# Fitting a nanobody to a plasmid antidote protein

The target is a plasmid maintenance system antidote protein from the Terrabacteria group of bacteria. The site was mostly helical, with an acidic stretch beside a patch of hydrophobic and aromatic side chains. All structures and binding effects here were inferred by computation, not observed.

Target: MSKAEYKELVAFHPGYYLKEIIEDMGITQDEFAKRLETSGKNLSDLLNGKSKLSNEIALKLSIMFGTSTDVWLNLQKLIMRKL

Starting nanobody: QVQLQESGGGLVQAGGSLRLSCAASGNIDFILIMGWYRQAPGKEREFVAGIRQYGRTNYADSVKGRFTISRDNAKNTVYLQMNSLKPEDTAVYYCAVEALDASAPDGAAVYWGQGTQVTVSS

Predicted complex (target, then binder):
Amino acid sequence: MSKAEYKELVAFHPGYYLKEIIEDMGITQDEFAKRLETSGKNLSDLLNGKSKLSNEIALKLSIMFGTSTDVWLNLQKLIMRKL
Amino acid sequence: QVQLQESGGGLVQAGGSLRLSCAASGNIDFILIMGWYRQAPGKEREFVAGIRQYGRTNYADSVKGRFTISRDNAKNTVYLQMNSLKPEDTAVYYCAVEALDASAPDGAAVYWGQGTQVTVSS
Repeated sequence: MSKAEYKELVAFHPGYYLKEIIEDMGITQDEFAKRLETSGKNLSDLLNGKSKLSNEIALKLSIMFGTSTDVWLNLQKLIMRKL
Repeated sequence: QVQLQESGGGLVQAGGSLRLSCAASGNIDFILIMGWYRQAPGKEREFVAGIRQYGRTNYADSVKGRFTISRDNAKNTVYLQMNSLKPEDTAVYYCAVEALDASAPDGAAVYWGQGTQVTVSS
């Protein structure tokens, strides 16, 4: 199969997905940090792949977005995967 | 698992319109993007249009101004309104959904529909 037909392996650090979600929401990273009740530095480190997603943040995300906690924690199983 | 059901394809004359639909069902944790790709015979699959959870849209340059993507959040359904159709729009159109999915081994997955044929005659 060609590269164009195989995009099944699209998994990145949790920060990548959160960055895309924040941009889609149309709010600032500082505003998102306030909603998560975390510091701007903690959020910035997470978004840039400098820190792991903590269980505490995963819980807050699950409440905010109405998901399971595992959806966020499972993203951390993949450090970086080629597309 | 997420299941995609496409509909709305068919045969249409150049200049005509079609509306594609794709309903997502199953255990859906969080949809990141819903969208459409297409593949003509002998060509690679190419992006057509996408819409994100909170409404941001992107379009391929070749369809901009002619196609409109929209979604019904309550039904997890995405629509592609295709106007001013041209013979070069002839392709199998695939619905695609990128989602966060706790049951997926990687926590995220891209799901594809089976495709619906669009044929534009001159």

Numbering runs sequentially along each chain, without an antibody scheme. Substitutions were always in the nanobody, and the contact partners named belong to the target. Each mutant was built on and compared with the reference, the best design up to that point.

## The three binding loops

The first substitution was Asp29Glu in CDR1, where the aspartate rested on target Val71. The mutant was predicted to perform better and became the reference. Glu29 kept that contact, added Thr67, and hydrogen-bonded to both the backbone and side chain of Ser68. Its extra methylene probably supplied the reach.

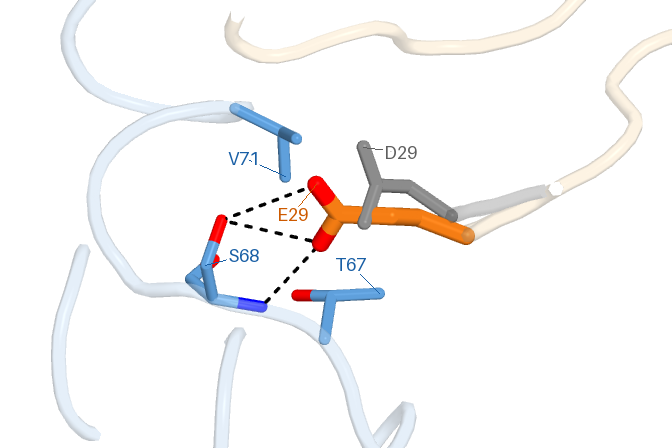
Asp29Glu beside Thr67, Ser68 and Val71, with the old side chain gray, the new one orange and target residues blue. Dashes in these pictures mark polar contacts in a single prediction; the text follows the consensus of the predictions, so the two can differ.

Next came Tyr54Arg in CDR2 with Ala102Leu in CDR3. Tyr54 lay against target Asp24 and Met25, with a backbone hydrogen bond to Asp24, while Ala102 made one to Asn74. The predicted effect was much weaker binding, and no reliable pose emerged. Lost aromatic packing or crowding by leucine could have been responsible.

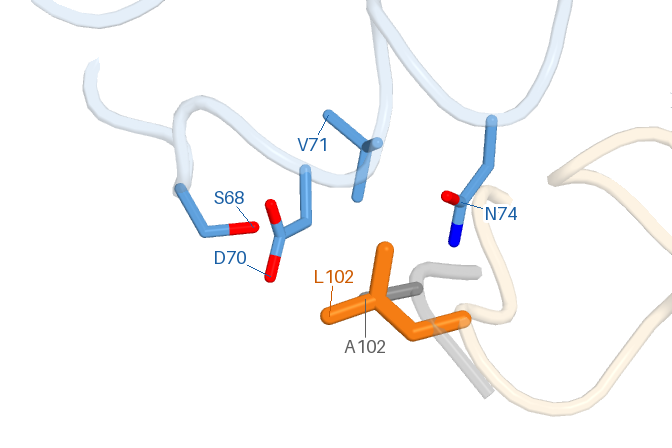
Ala102Leu overlaid on the reference pose, near target Asp70, Val71 and Asn74.

Asp106Gly and Ala108Pro both altered CDR3, where Asp106 touched target Leu78 and Ala108 grazed Tyr17 and Leu75. This binder was expected to stick better, and both substitutions were kept. Gly106 made only glancing contact, but Pro108 settled against Tyr17 and Leu75, and binder Tyr54 gained Phe65. Proline's ring may have filled out the hydrophobic contact while glycine eased the turn.

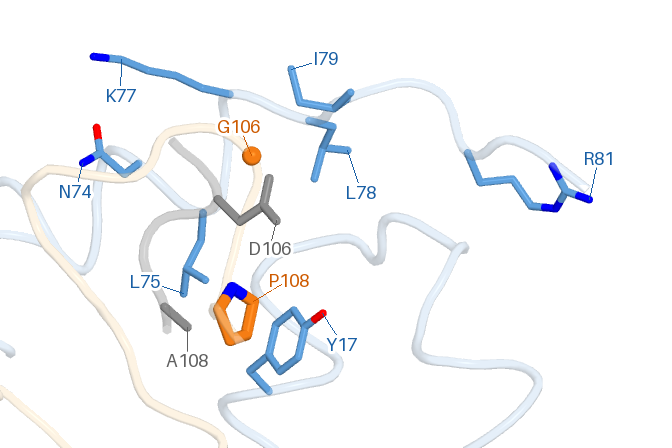
Asp106Gly and Ala108Pro with target Tyr17, Leu75 and Leu78.

## The acidic helix and its hydrophobic neighbors

Arg52Ile replaced a CDR2 arginine that formed a salt bridge with target Glu20 and leaned on Asp24. The mutant performed far worse in the prediction, with no dependable pose. A short, branched hydrocarbon was presumably a poor partner for these carboxylates.

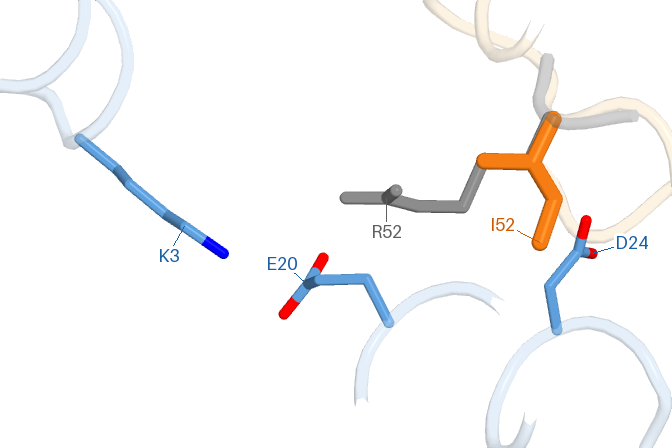
Arg52Ile overlaid on the reference pose, near target Glu20 and Asp24.

Leu32Phe was paired with Asn58Glu. Leu32 touched target Ile21, and Asn58 had no lasting partner. Modelled binding got neither stronger nor weaker, so neither substitution was adopted. Phe32 added Tyr17 and Glu58 remained unengaged, while binder Phe30 traded Thr67 for Trp72 and Ala102 lost its hydrogen bond. Gains and losses may have cancelled.

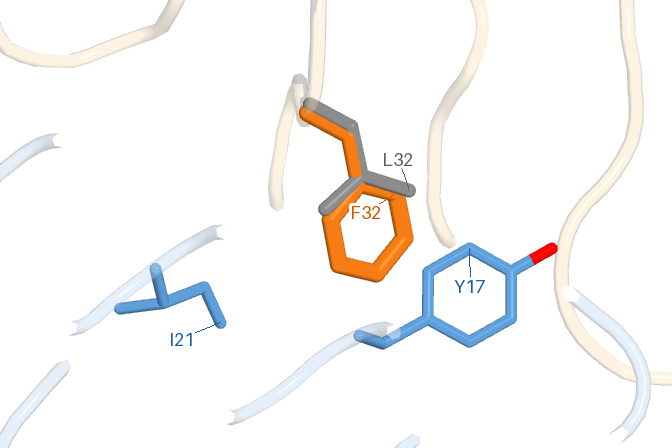
Leu32Phe beside target Tyr17 and Ile21.

Another mutant combined Phe30Ile, Ala102Leu and Gly107Ala. Phe30 nestled among target Ile21, Phe65 and Thr67, Ala102 bonded to Asn74, and Gly107 brushed Asn74 and Leu75. The mutant was predicted to stick far less well. The pose moved: Ile30 exchanged Ile21 for Trp72, Leu102 met Asp70 and Val71 without the hydrogen bond, and Ala107 made little contact. Binder Leu100 also lost Val71, and Pro108 lost Leu75. The new shapes apparently unsettled the hydrophobic packing together.

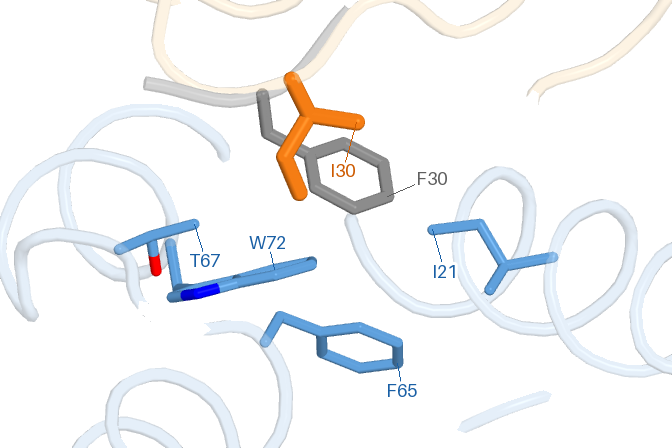
Phe30Ile among target Ile21, Phe65, Thr67 and Trp72.

Glu29Asp, Phe30Tyr and Arg56Phe changed the residue bonded to target Ser68, the ring on Ile21, Phe65 and Thr67, and an arginine salt-bridged to Glu23. Computed performance was far below the reference. Asp29 and Tyr30 both lost Thr67, and Asp29 kept only the backbone bond to Ser68. Phe56 retained just its backbone bond to Asp24, with binder Arg52 taking over Glu23. Shortening position 29 probably contributed, given the first mutant.

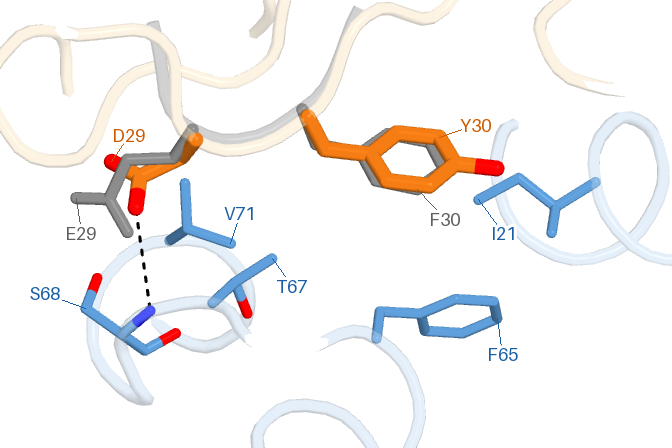
Glu29Asp and Phe30Tyr near target Ile21, Phe65, Thr67 and Ser68.

Leu32Phe was then combined with Gln53Arg and Glu98Arg. Leu32 sat on target Ile21, Gln53 made a backbone hydrogen bond to Asp24, and Glu98 paired with Lys7. The computed effect was stronger binding, and all three entered the reference. Phe32 covered Glu20 and Ile21, Arg53 kept the backbone bond, and Arg98 formed a salt bridge with Glu20. Binder Phe30 gained Trp72, though Tyr54 lost Phe65 and Gly55 and Arg56 lost their bonds to Asp24. Extra positive charge plausibly suited the acidic helix, but no substitution was isolated.

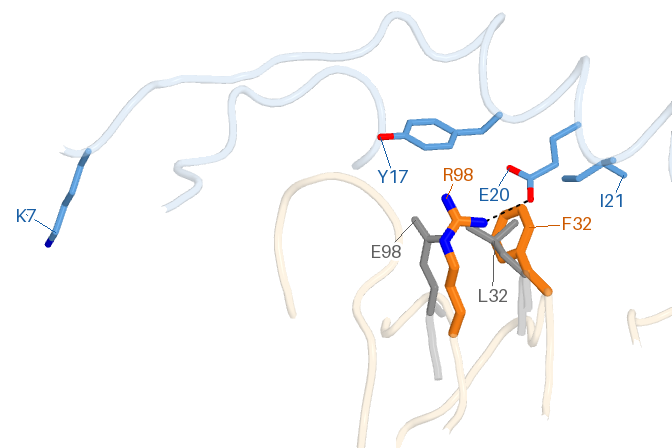
Leu32Phe and Glu98Arg with target Lys7, Tyr17, Glu20 and Ile21.

## CDR3 and CDR1 around the site

Asp101Asn removed a charge from a residue that only skimmed target Val71. The binder was expected to stick about as well as the reference, which stayed. Asn101 was equally peripheral, suggesting that this charge mattered little. Binder Ala102 lost its bond to Asn74 at no evident cost.

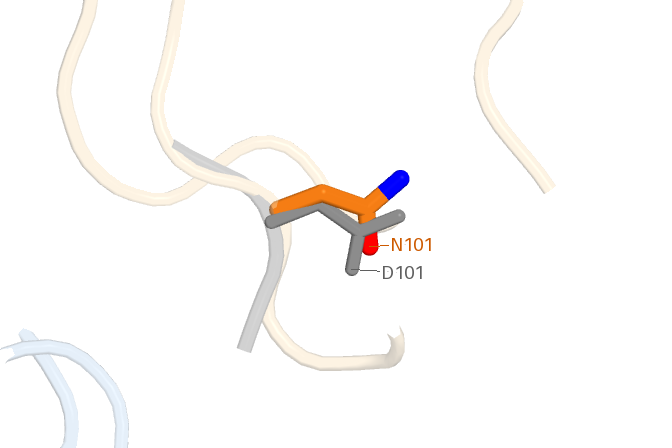
Asp101Asn, with no target residue close enough to show.

Glu29Asp and Phe32Leu restored two starting residues. Glu29 engaged target Thr67, Ser68 and Val71, and Phe32 lay on Glu20 and Ile21. The mutant was predicted to perform far worse. Asp29 held only Val71, Leu32 only Ile21, and binder Phe30 lost Trp72. The missing hydrogen bonds to Ser68 were a likely cause, perhaps compounded by the smaller residue at 32.

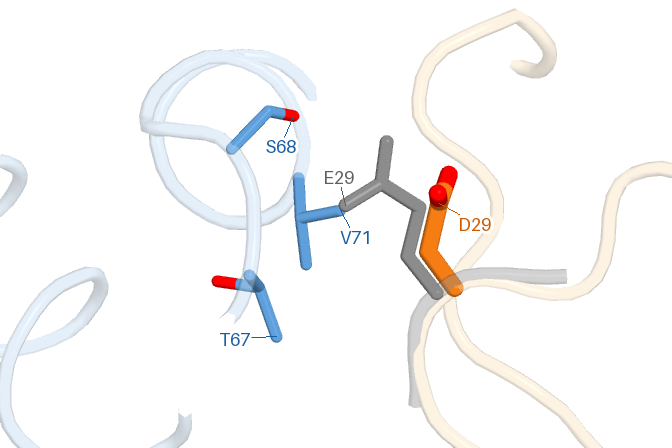
Glu29Asp beside target Thr67, Ser68 and Val71.

Ala109Ser altered a CDR3 residue with no persistent target contact. Predicted binding was essentially unchanged, and the reference stood. Ser109 found no partner either, so its hydroxyl seemed to offer nothing, and a few contacts lost elsewhere made little difference.

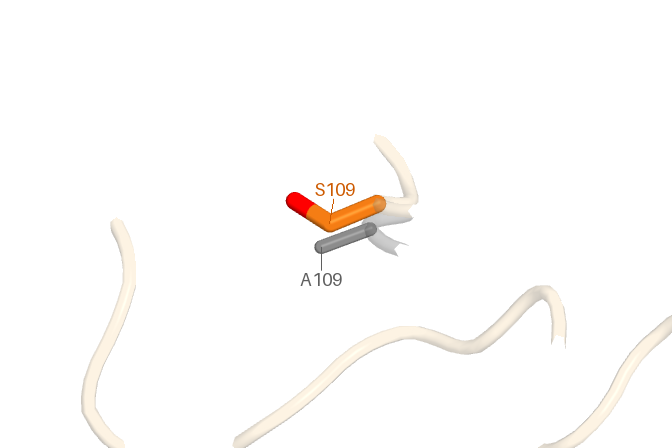
Ala109Ser, with no target residue near enough to draw.

Ile33Ala and Asn58Glu changed two more positions without steady contacts. This binder was predicted to stick better and became the reference. Neither new residue engaged the target, and binder Arg52 even lost its salt bridge to Glu20, while Ala102 lost its bond to Asn74. The contacts did not explain the gain.

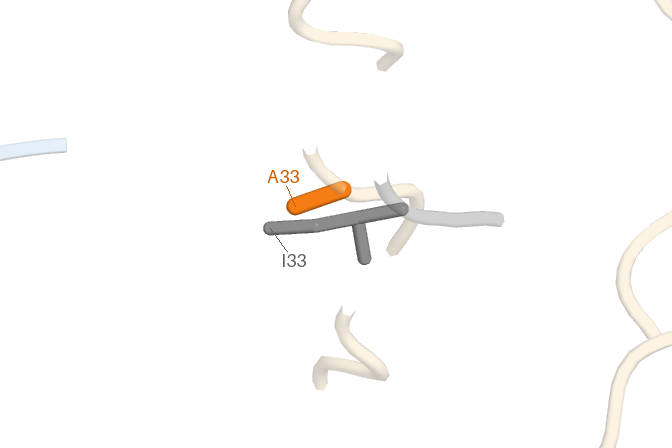
Ile33Ala, with no target residue in drawing range.

## Around target Tyr17 and Asp24

Phe32Gly and Tyr54Leu removed two rings, one now spanning target Tyr17, Glu20 and Ile21, the other lying on Asp24 and Met25. Predicted performance fell far below the reference, and no trustworthy pose was found. Too much packing surface had probably gone at once.

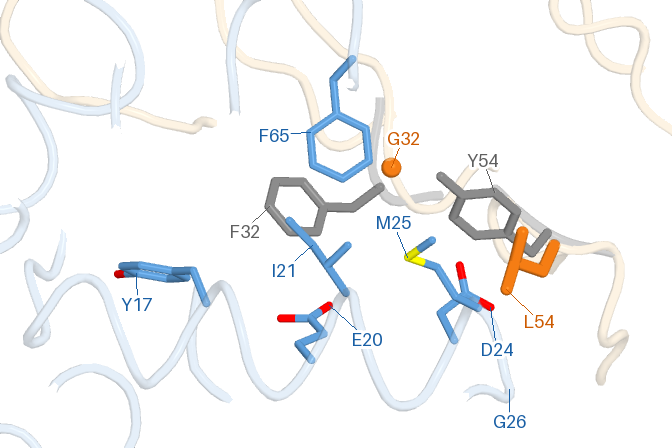
Phe32Gly and Tyr54Leu overlaid on the reference pose, near target Tyr17, Ile21, Asp24 and Met25.

Arg53Leu replaced a residue that hydrogen-bonded to target Asp24 through the backbone. Binding was predicted to weaken sharply. That bond survived, but the pose shifted, and new salt bridges from binder Arg52 to Glu20 and Asp24 did not compensate. Since glutamine had also served here, a long polar side chain may have suited the acidic surroundings better than leucine.

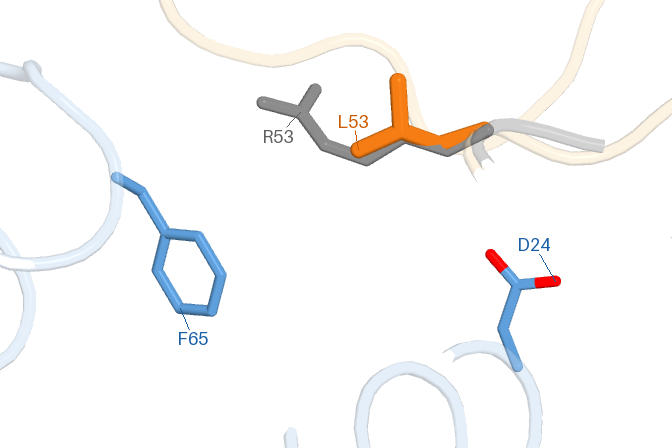
Arg53Leu near target Asp24 and Phe65.

Phe32Ile came with Gly106Val. Phe32 covered target Tyr17, Glu20 and Ile21, while Gly106 brushed Asn74, Leu75 and Ile79. The binder was predicted to stick far worse. In a displaced pose, Ile32 had no stable contact, although Val106 reached Leu78 and Ala102 regained contacts. Branching close to the backbone may have fitted poorly at either position.

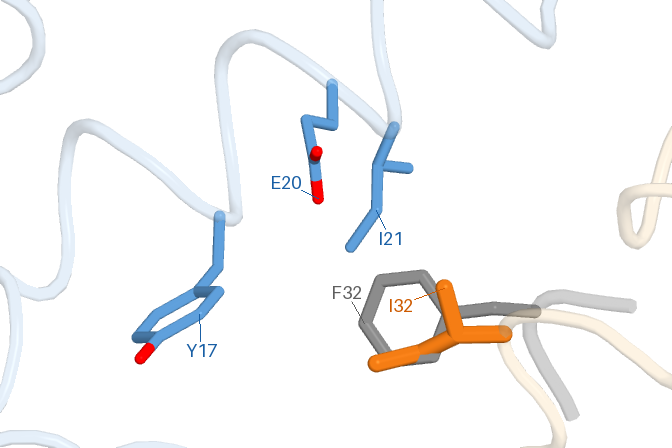
Phe32Ile beside target Tyr17, Glu20 and Ile21.

Arg53Gly and Gly107Trp changed the residue bonded to target Asp24 and a glycine grazing Tyr17 and Leu75. Modelled performance was far worse than the reference. Gly53 lost the hydrogen bond, and Trp107 lay against Leu78. Glycine may have loosened CDR2, or tryptophan may have crowded CDR3.

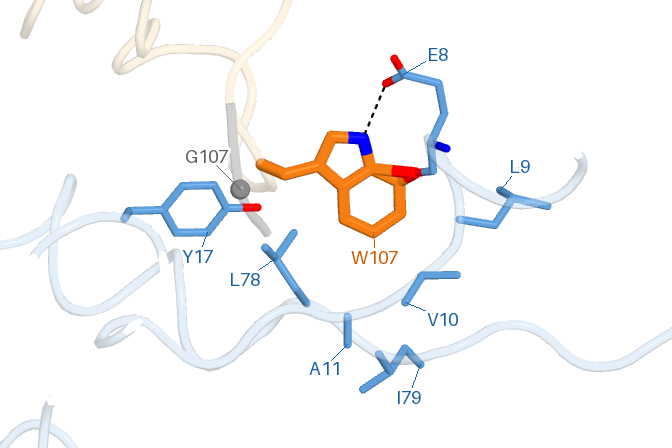
Gly107Trp with target Tyr17, Leu78 and Ile79.

## The interface as a whole

The best design carried Asp29Glu, Leu32Phe, Ile33Ala, Gln53Arg, Asn58Glu, Glu98Arg, Asp106Gly and Ala108Pro. It was predicted to bind far better than the starting nanobody, with a confidently modelled interface.

Final nanobody: QVQLQESGGGLVQAGGSLRLSCAASGNIEFIFAMGWYRQAPGKEREFVAGIRRYGRTEYADSVKGRFTISRDNAKNTVYLQMNSLKPEDTAVYYCAVRALDASAPGGPAVYWGQGTQVTVSS

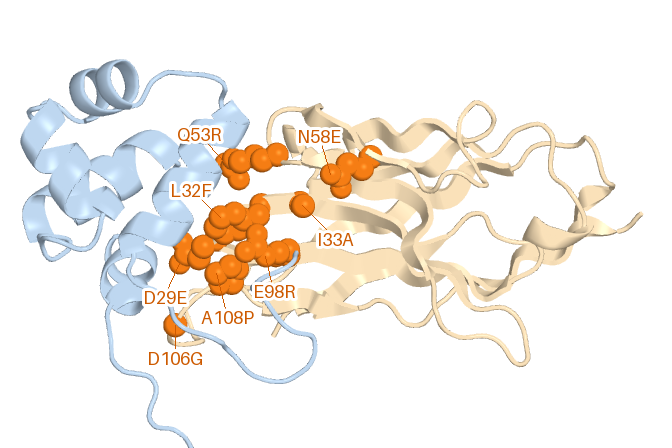
The final complex, with the target pale blue, the binder pale orange and side chains that differ from the start as orange spheres.

The predictions favored glutamate at binder position 29, long enough to hydrogen-bond with target Ser68. They favored a hydrophobic center, with Phe30 on Ile21, Phe65 and Trp72, Phe32 and Pro108 on Tyr17, and Leu100 on Val71 and Trp72. Along the target's acidic helix, they favored arginines at binder positions 52, 53 and 98, with Tyr54 covering Asp24 and Met25.

The predictions most clearly disfavored aspartate at 29, isoleucine at 52 and leucine at 53, each compared in isolation. Combined substitutions also argued, less directly, against removing the rings at 30, 32 and 54 or enlarging Ala102, Gly106 and Gly107.